# Editing a nanobody against a SnoaL-like domain-containing protein

The starting design is a 124-residue nanobody that meets its target, a SnoaL-like domain-containing protein from Chloroflexota, with all three CDR loops. Every structure and every gain, loss or tie described here is computed rather than measured.

Target: MRPSLAWALILLLLPAGCAGRPDDRAAILDLLRQEAQGVVAQDLGALMVLWAEDAVVTDAAHTPDDPSDDLVWRGRDAIRDRYVHLVFPGGAKEAGPLDVRIEVRGDRATAWSTTHIGEEIAPGGDRWTFVRRGGRWLLESLTYNLEPPP

Starting nanobody: QVQLQQSGGGLVQAGGSLRLSCAASGRTPYVTVIGWFRQAPGKEREFVGGIRIRGGTTTYADSVRGRFTISRDDAKATVYLQMNSLKPEDTAVYYCATKLGIGYSLAEEKMTIWGQGTQVTVSS

Computed backbone of the complex, before any changes:
């Protein structure tokens, strides 16, 4: 007397929707964890597959109201250069998504987080955007150093 | 890679002024901060002041606040330490330093790239 058929039916009832599926948030959080892990491991190959082709990274320089002093990396080649020459030399031994808030709107999403790369911890420091393409979420942008100076 | 080259310094009477320079070369757009540190004979190295290159925000140790000023020349990738109203206790080797990575911390233990040091001697 084993009800083995009952557990099989539970696996077939996954919801689908147009506006923020439950696994969209989990996938986006996992994407941020993969980026943090790639930074610590200095795994350039694992990092670069996470980014959309026209992705953008911006250092807001703690002046969110003054974009004229921003430093900007446009596209995968520039983002690769940033990892090799700026991020990896920092030598972070831990990183991670901290205090993450995610808003999903269809095939696009935004996240806000505390910056955490090594000993750099900055509440409100990060804003990320994401795009879903071919059923897969990608990093579209990161703007960091958003908190204003004290 | 980034290198820091210092210049300036020397001997000055108490009450006098000196200006130190710290010139960055290499991947200078990636330099986020420059910190100034000093080490007097027989003492541990201590923070003097620092600057965020982008935005220009400066910070000073209490012992030099109001007497020392940090400025920059972006065209020359150079940071200056203007030292006024010098006292014998300001006698030290002065170092500029920066760090690798994305952060803006001026903590000494975060500094990985150091200038060669400049002697400042203040006679009474």
């Amino acid at each position: 007397m084993r009800p083995s058929l009952a557990w099989a039916l539970i696996l077939l009832l996954l919801p689908a929707g147009c506006a923020g599926r439950p696994d969209d948030r989990a996938a986006i959080l996992d994407l941020l964890r993969q980026e943090a892990q790639g930074v610590v491991a200095q795994d350039l190959g694992a990092l670069m597959v996470l980014w959309a082709e026209d992705a953008v990274v911006t250092d807001a320089a703690h002046t969110p109201d003054d974009p004229s002093d921003d430093l900007v990396w446009r596209g995968r080649d520039a983002i690769r250069d940033r990892y090799v020459h700026l991020v990896f030399p920092g030598g972070a031994k831990e990183a991670g998504p901290l205090d993450v808030r995610i808003e999903v709107r269809g095939d696009r999403a935004t996240a806000w987080s505390t910056t955490h790369i090594g000993e750099e911890i900055a509440p409100g420091g990060d804003r990320w955007t994401f795009v879903r393409r071919g059923g897969r979420w990608l990093l579209e942008s990161l703007t960091y150093n958003l908190e204003p100076p004290p | 890679q980034v290198q820091l080259q210092q210049s300036g310094g020397g001997l000055v009477q108490a009450g006098g002024s000196l200006r130190l320079s710290c010139a960055a070369s290499g991947r200078t757009p990636y330099v986020t901060v420059i910190g100034w540190f000093r080490q007097a004979p027989g003492k541990e190295r201590e923070f003097v002041g620092g600057i965020r290159i982008r935005g220009g925000t400066t910070t000073y140790a209490d012992s030099v606040r109001g007497r020392f000023t940090i400025s920059r020349d972006d065209a020359k990738a150079t940071v200056y330490l203007q030292m006024n109203s010098l006292k014998p206790e300001d006698t030290a080797v002065y170092y500029c330093a920066t760090k690798l990575g994305i952060g803006y911390s001026l903590a000494e233990e975060k500094m990985t790239i150091w200038g060669q040091g400049t002697q400042v001697t203040v006679s009474s």

Numbering runs sequentially along each chain. In CDR1, R27 forms a salt bridge with target D81, while Y30 lies against target L71, W73, H85 and L86. In CDR2, R52 meets target H62, and R54 reaches the backbone of target D69. CDR3 sets I102 among target L86, I117 and Y144, hydrogen-bonds Y104 to target D59, and pairs K110 with target E119.

Each candidate is built from the best design so far, called the reference, and compared with it.

## R54→W

What is your best estimate: does R54→W strengthen, weaken or preserve binding?

Result: It weakens binding greatly, by this estimate.

Arginine rests on target A61, D69 and L71 and hydrogen-bonds to the D69 backbone. With tryptophan, no reliable binding pose emerges. A bulky, neutral ring may be a poor substitute for a flexible, positive side chain beside this acidic stretch.

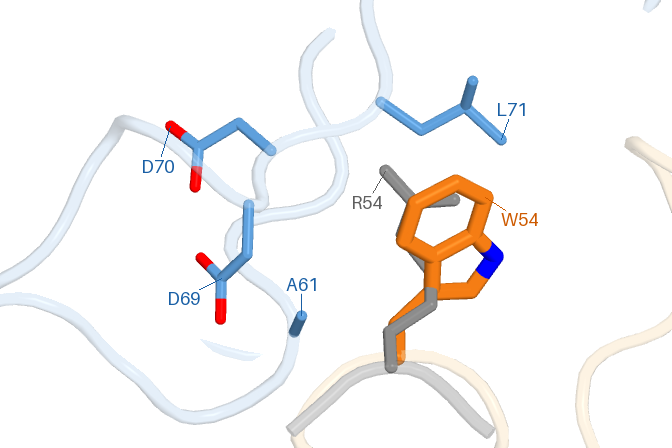
R54→W near target A61, D69, D70 and L71, with the old side chain gray, the new one orange and target residues blue. Throughout, dashed lines are the polar contacts of just the one model drawn; the text counts only contacts that most of the models share.

## R52→Y, L100→I, G101→E

What happens to binding if we go with R52→Y, L100→I and G101→E?

Result: Predicted binding gets much weaker.

In the reference, R52 contacts target H62, L100 contacts target P89, and G101 bonds backbone to backbone with target L86. The candidate cannot be placed with confidence. Glutamate might crowd that close backbone approach, but no single edit can be blamed.

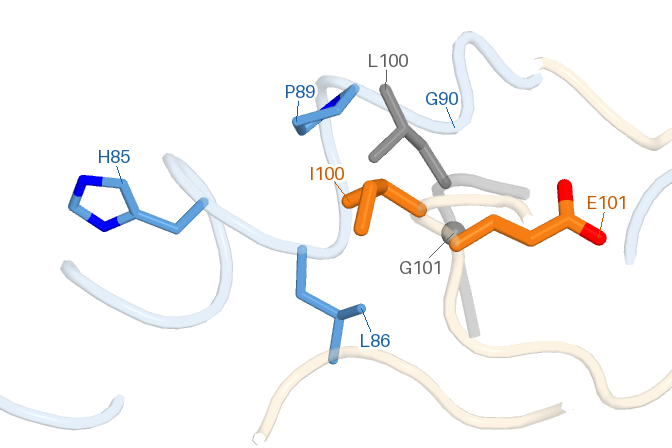
L100→I and G101→E near target H85, L86, P89 and G90.

## G55→S, I102→P, G103→M

How should the candidate with G55→S, I102→P and G103→M rank against the reference?

Result: Above it, in predicted binding.

P102 keeps isoleucine's contacts and adds a backbone hydrogen bond to target N145. Where G103 only grazes target E120, M103 lies against target T115, I117 and E120. S55 makes only faint contact. The CDR3 additions plausibly outweigh the loss of R27's salt bridge to target D81. All three edits carry forward.

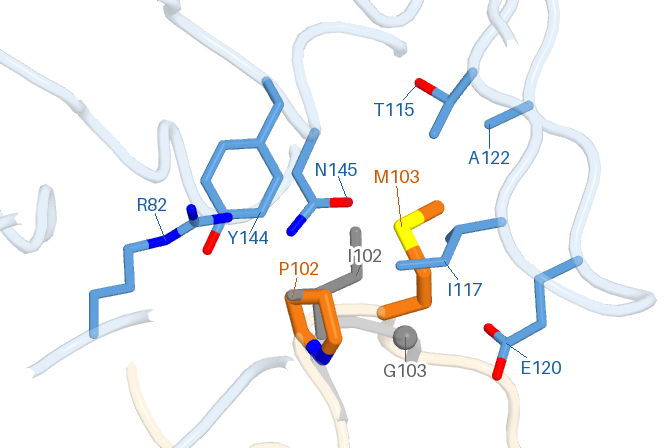
I102→P and G103→M near target T115, I117, E120, Y144 and N145.

## T32→L

If T32→L were the only difference from the reference, would binding remain the same?

Result: No, it is predicted to increase.

Threonine at this CDR1 position has no lasting contact, whereas leucine brushes target D59, L71 and L86. Such light contacts explain little, though leucine may help cover the two target leucines. L32 joins the reference.

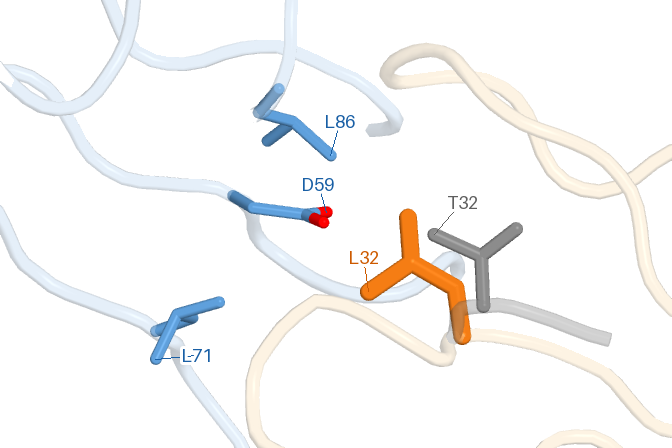
T32→L near target D59, L71 and L86.

## L32→D

Would you estimate that L32→D improves, impairs or maintains binding?

Result: It likely impairs binding, by a large computed margin.

Aspartate gives up leucine's light contacts. In CDR3, P102 also loses its packing against target L86, and M103 against target I117. A negative charge probably sits badly beside target D59 and the nearby leucines, so L32 stays.

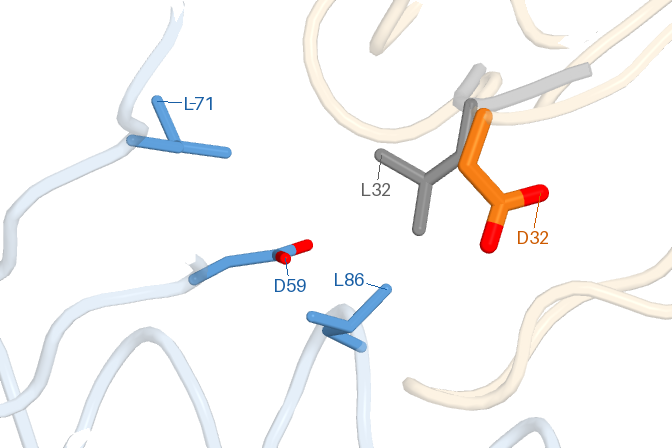
L32→D near target D59, L71 and L86.

## L32→P, T57→I, M103→G

True or false: would L32→P, T57→I and M103→G cost the nanobody some binding?

Result: True, much of the predicted binding is lost.

In CDR2, I57 gains contact with target P149. However, P32 has no steady partner, and G103 gives up methionine's packing. The hydrogen bonds from Y30 to target D81 and from P102 to target N145 also vanish, suggesting that the disturbance spreads to neighbors.

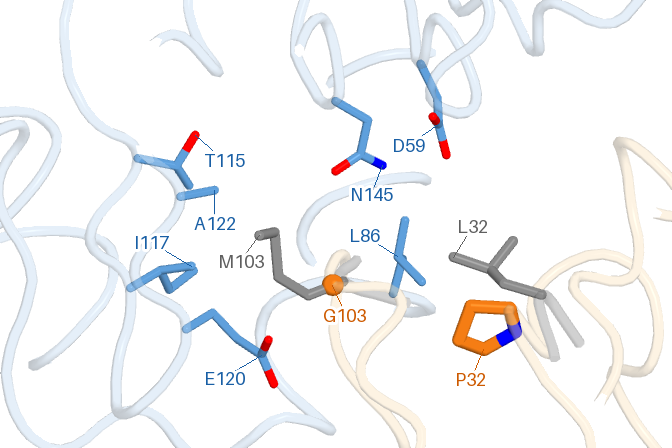
M103→G and L32→P near target D59, L86, T115, I117 and E120.

## P102→I, M103→G, Y104→S

By your best estimate, do P102→I, M103→G and Y104→S strengthen, weaken or preserve binding?

Result: They weaken it sharply, by this estimate.

I102 still meets the target's hydrophobic patch but lacks the bond to target N145, and G103 again sheds packing. Serine, apparently too short to stand in for tyrosine, loses the bond to target D59 and only skims target H62 and E120. Any of these losses could contribute.

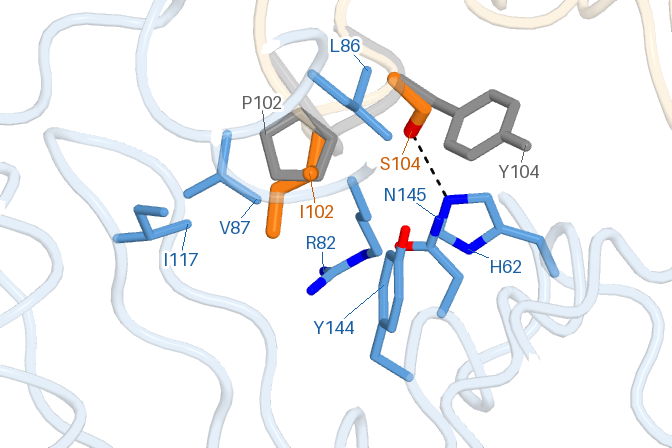
P102→I and Y104→S near target H62, L86, I117, Y144 and N145.

## Y30→N, L100→V, P102→L

What happens to binding with Y30→N, L100→V and P102→L?

Result: Modelled binding gets far weaker.

Of tyrosine's partners, N30 keeps only target L86, losing the hydrogen bonds to target W73 and D81. V100 still meets target P89. L102 retains target L86 and N145 but trades I117 and Y144 for V87. Thinner packing in both loops is a plausible cause.

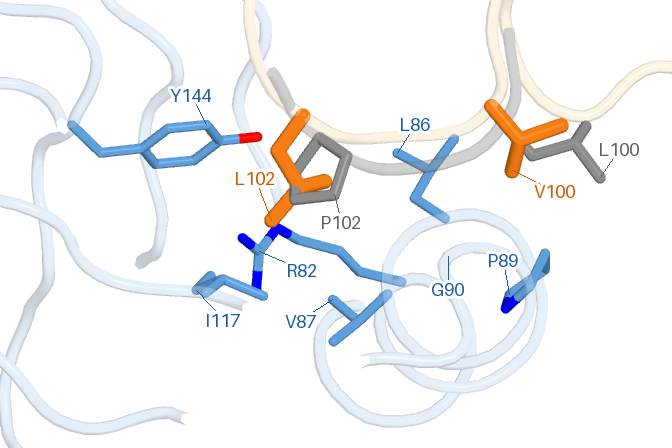
P102→L and L100→V near target L86, V87, P89, I117 and Y144.

## L32→V, P102→N, S105→N

Where should the candidate with L32→V, P102→N and S105→N rank?

Result: Far below the reference in predicted binding.

There is no trustworthy pose from which to read new contacts. In the reference, L32 and S105 touch the target lightly, while P102 sits among hydrophobic side chains. Polar asparagine may suit that patch poorly, though its effect is not isolated.

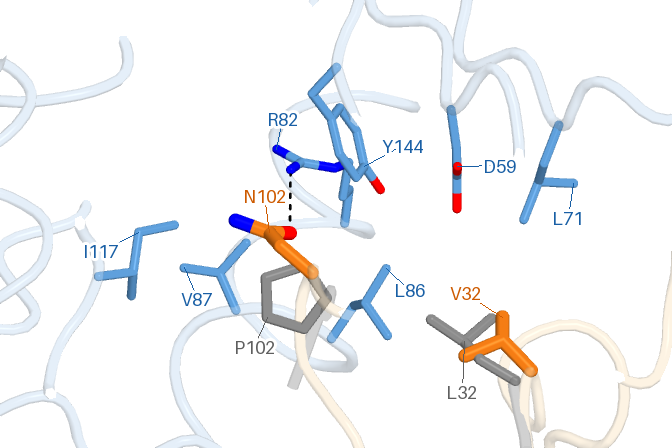
P102→N and L32→V near target L71, L86, I117 and Y144.

## R52→L, G101→S, Y104→H

If R52→L, G101→S and Y104→H were the only differences, would binding remain the same?

Result: Yes, it is expected to stay about the same.

L52 loosens contact with target H62, and S101 loses the backbone bond to target L86. H104, however, keeps a ring against target A61 and H62 and hydrogen-bonds to target D59 and N145. Gains and losses here and elsewhere seem to balance, and the reference is unchanged.

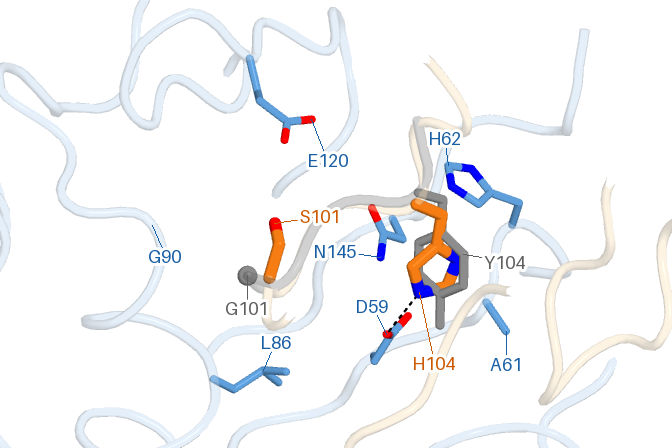
Y104→H and G101→S near target D59, A61, H62, L86 and N145.

## R52→M, I53→T, A107→R

Do you estimate that R52→M, I53→T and A107→R improve, impair or maintain binding?

Result: They likely improve it, according to the prediction.

M52 keeps the contact with target H62 and adds target P149, whose ring may suit a flexible, nonpolar neighbor. Elsewhere, R54 settles against target A61, and P102 against target V87. Positions 53 and 107 have no steady contact before or after, but could act indirectly. All three edits carry forward.

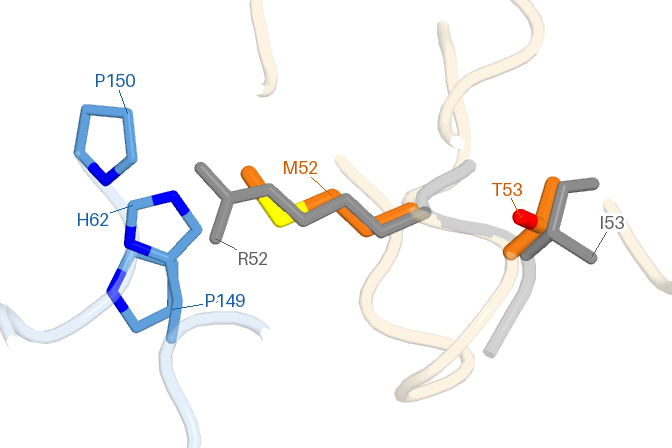
R52→M and I53→T near target H62, P149 and P150.

## L32→K, S55→T, K110→R

True or false: would L32→K, S55→T and K110→R cost some binding?

Result: True, predicted binding falls.

R110 keeps the salt bridge to target E119 and adds one to E120, while K32 and T55 touch only lightly. Meanwhile, M52, R54 and P102 lose packing against target P149, A61 and L86, respectively. The extra charge pair apparently cannot compensate.

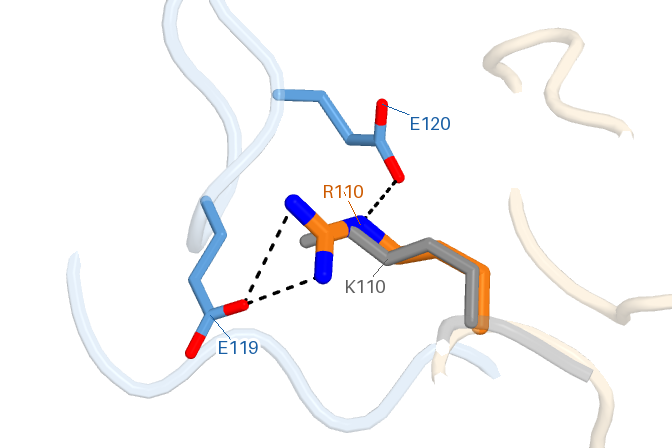
K110→R near target E119 and E120.

## P29→T, R54→Q, L100→M

What is your estimate for P29→T, R54→Q and L100→M: stronger, weaker or preserved binding?

Result: Much weaker, by this estimate.

Q54 keeps target L71 but loses A61 and the hydrogen bonds to the target backbone at D69 and D70. T29 loses a faint touch on target L71, while M100 still meets target P89. Together with the tryptophan result, this suggests that R54 matters.

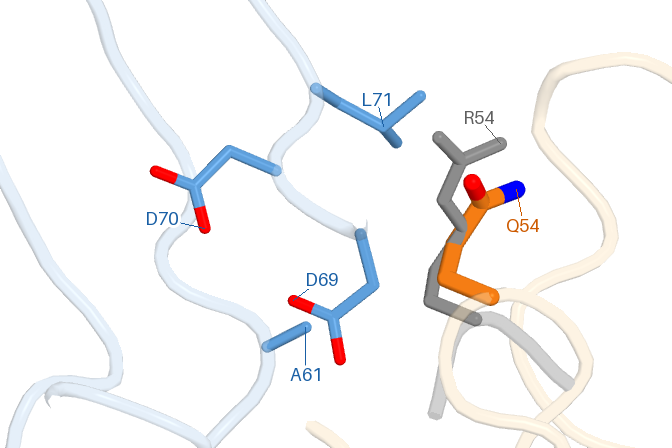
R54→Q near target A61, D69, D70 and L71.

## L100→F

What happens to binding if we go with L100→F alone?

Result: Computed binding gets weaker.

Both side chains rest against target P89, so the contacts do not explain the drop. The larger, stiffer ring may fit this part of CDR3 less comfortably.

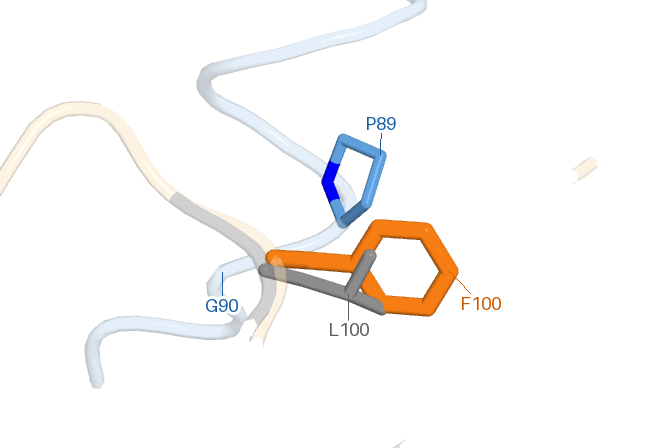
L100→F near target P89 and G90.

## Y30→F, S55→T, L100→F

How should the candidate with Y30→F, S55→T and L100→F be ranked?

Result: Far below the reference in modelled binding.

Lacking tyrosine's hydroxyl, F30 loses the hydrogen bonds to target W73 and D81, along with packing against L71 and W73. T55 presses on target D69, but R54 loses its bond there. F100 still meets target P89. The drop exceeds that of L100→F alone, suggesting a further cost from one or both of the other edits.

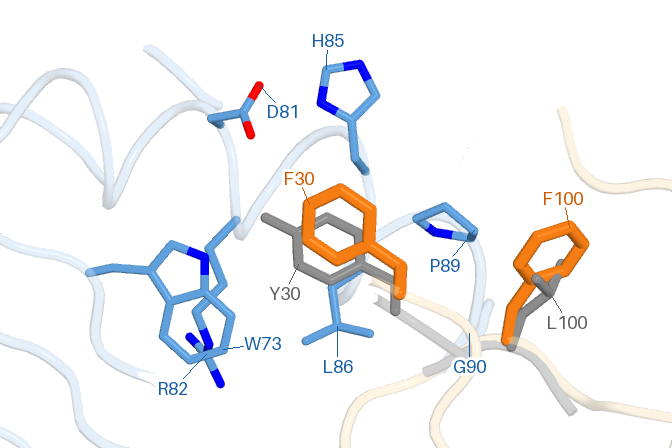
Y30→F and L100→F near target W73, D81, H85, L86 and P89.

## The final design

The best design is the candidate that introduces R52→M, I53→T and A107→R, on top of T32→L, G55→S, I102→P and G103→M. It is predicted to bind far better than the start, with a confidently modelled interface.

Final nanobody: QVQLQQSGGGLVQAGGSLRLSCAASGRTPYVLVIGWFRQAPGKEREFVGGIMTRSGTTTYADSVRGRFTISRDDAKATVYLQMNSLKPEDTAVYYCATKLGPMYSLREEKMTIWGQGTQVTVSS

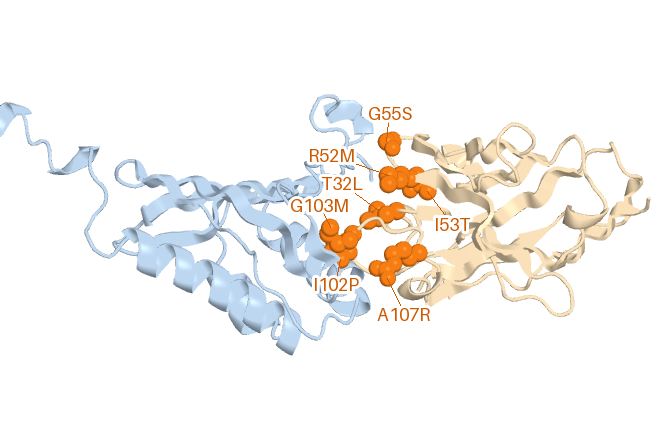
The final complex, with the target pale blue, the nanobody pale orange and side chains that differ from the start as orange spheres.

## What this target wants from a binder

In CDR1, the predictions favor tyrosine at 30, with its ring on target H85 and L86 and hydrogen bonds to W73 and D81. At 32, they prefer leucine to threonine or aspartate. In CDR2, they favor arginine at 54 for the target backbone at D69 and D70 and, less certainly, methionine at 52.

In CDR3, they favor leucine over phenylalanine at 100, and proline and methionine at 102 and 103 against the hydrophobic patch around target I117, although neither of those two is tested alone. Position 104 appears to suit a ring that can hydrogen-bond to target D59, either tyrosine or histidine, while a positive residue at 110 pairs with target E119.

The predictions argue against charge at 32, replacing R54, and stripping side chains down at 30, 103 or 104. They also give little reason to add a salt bridge at the expense of existing packing.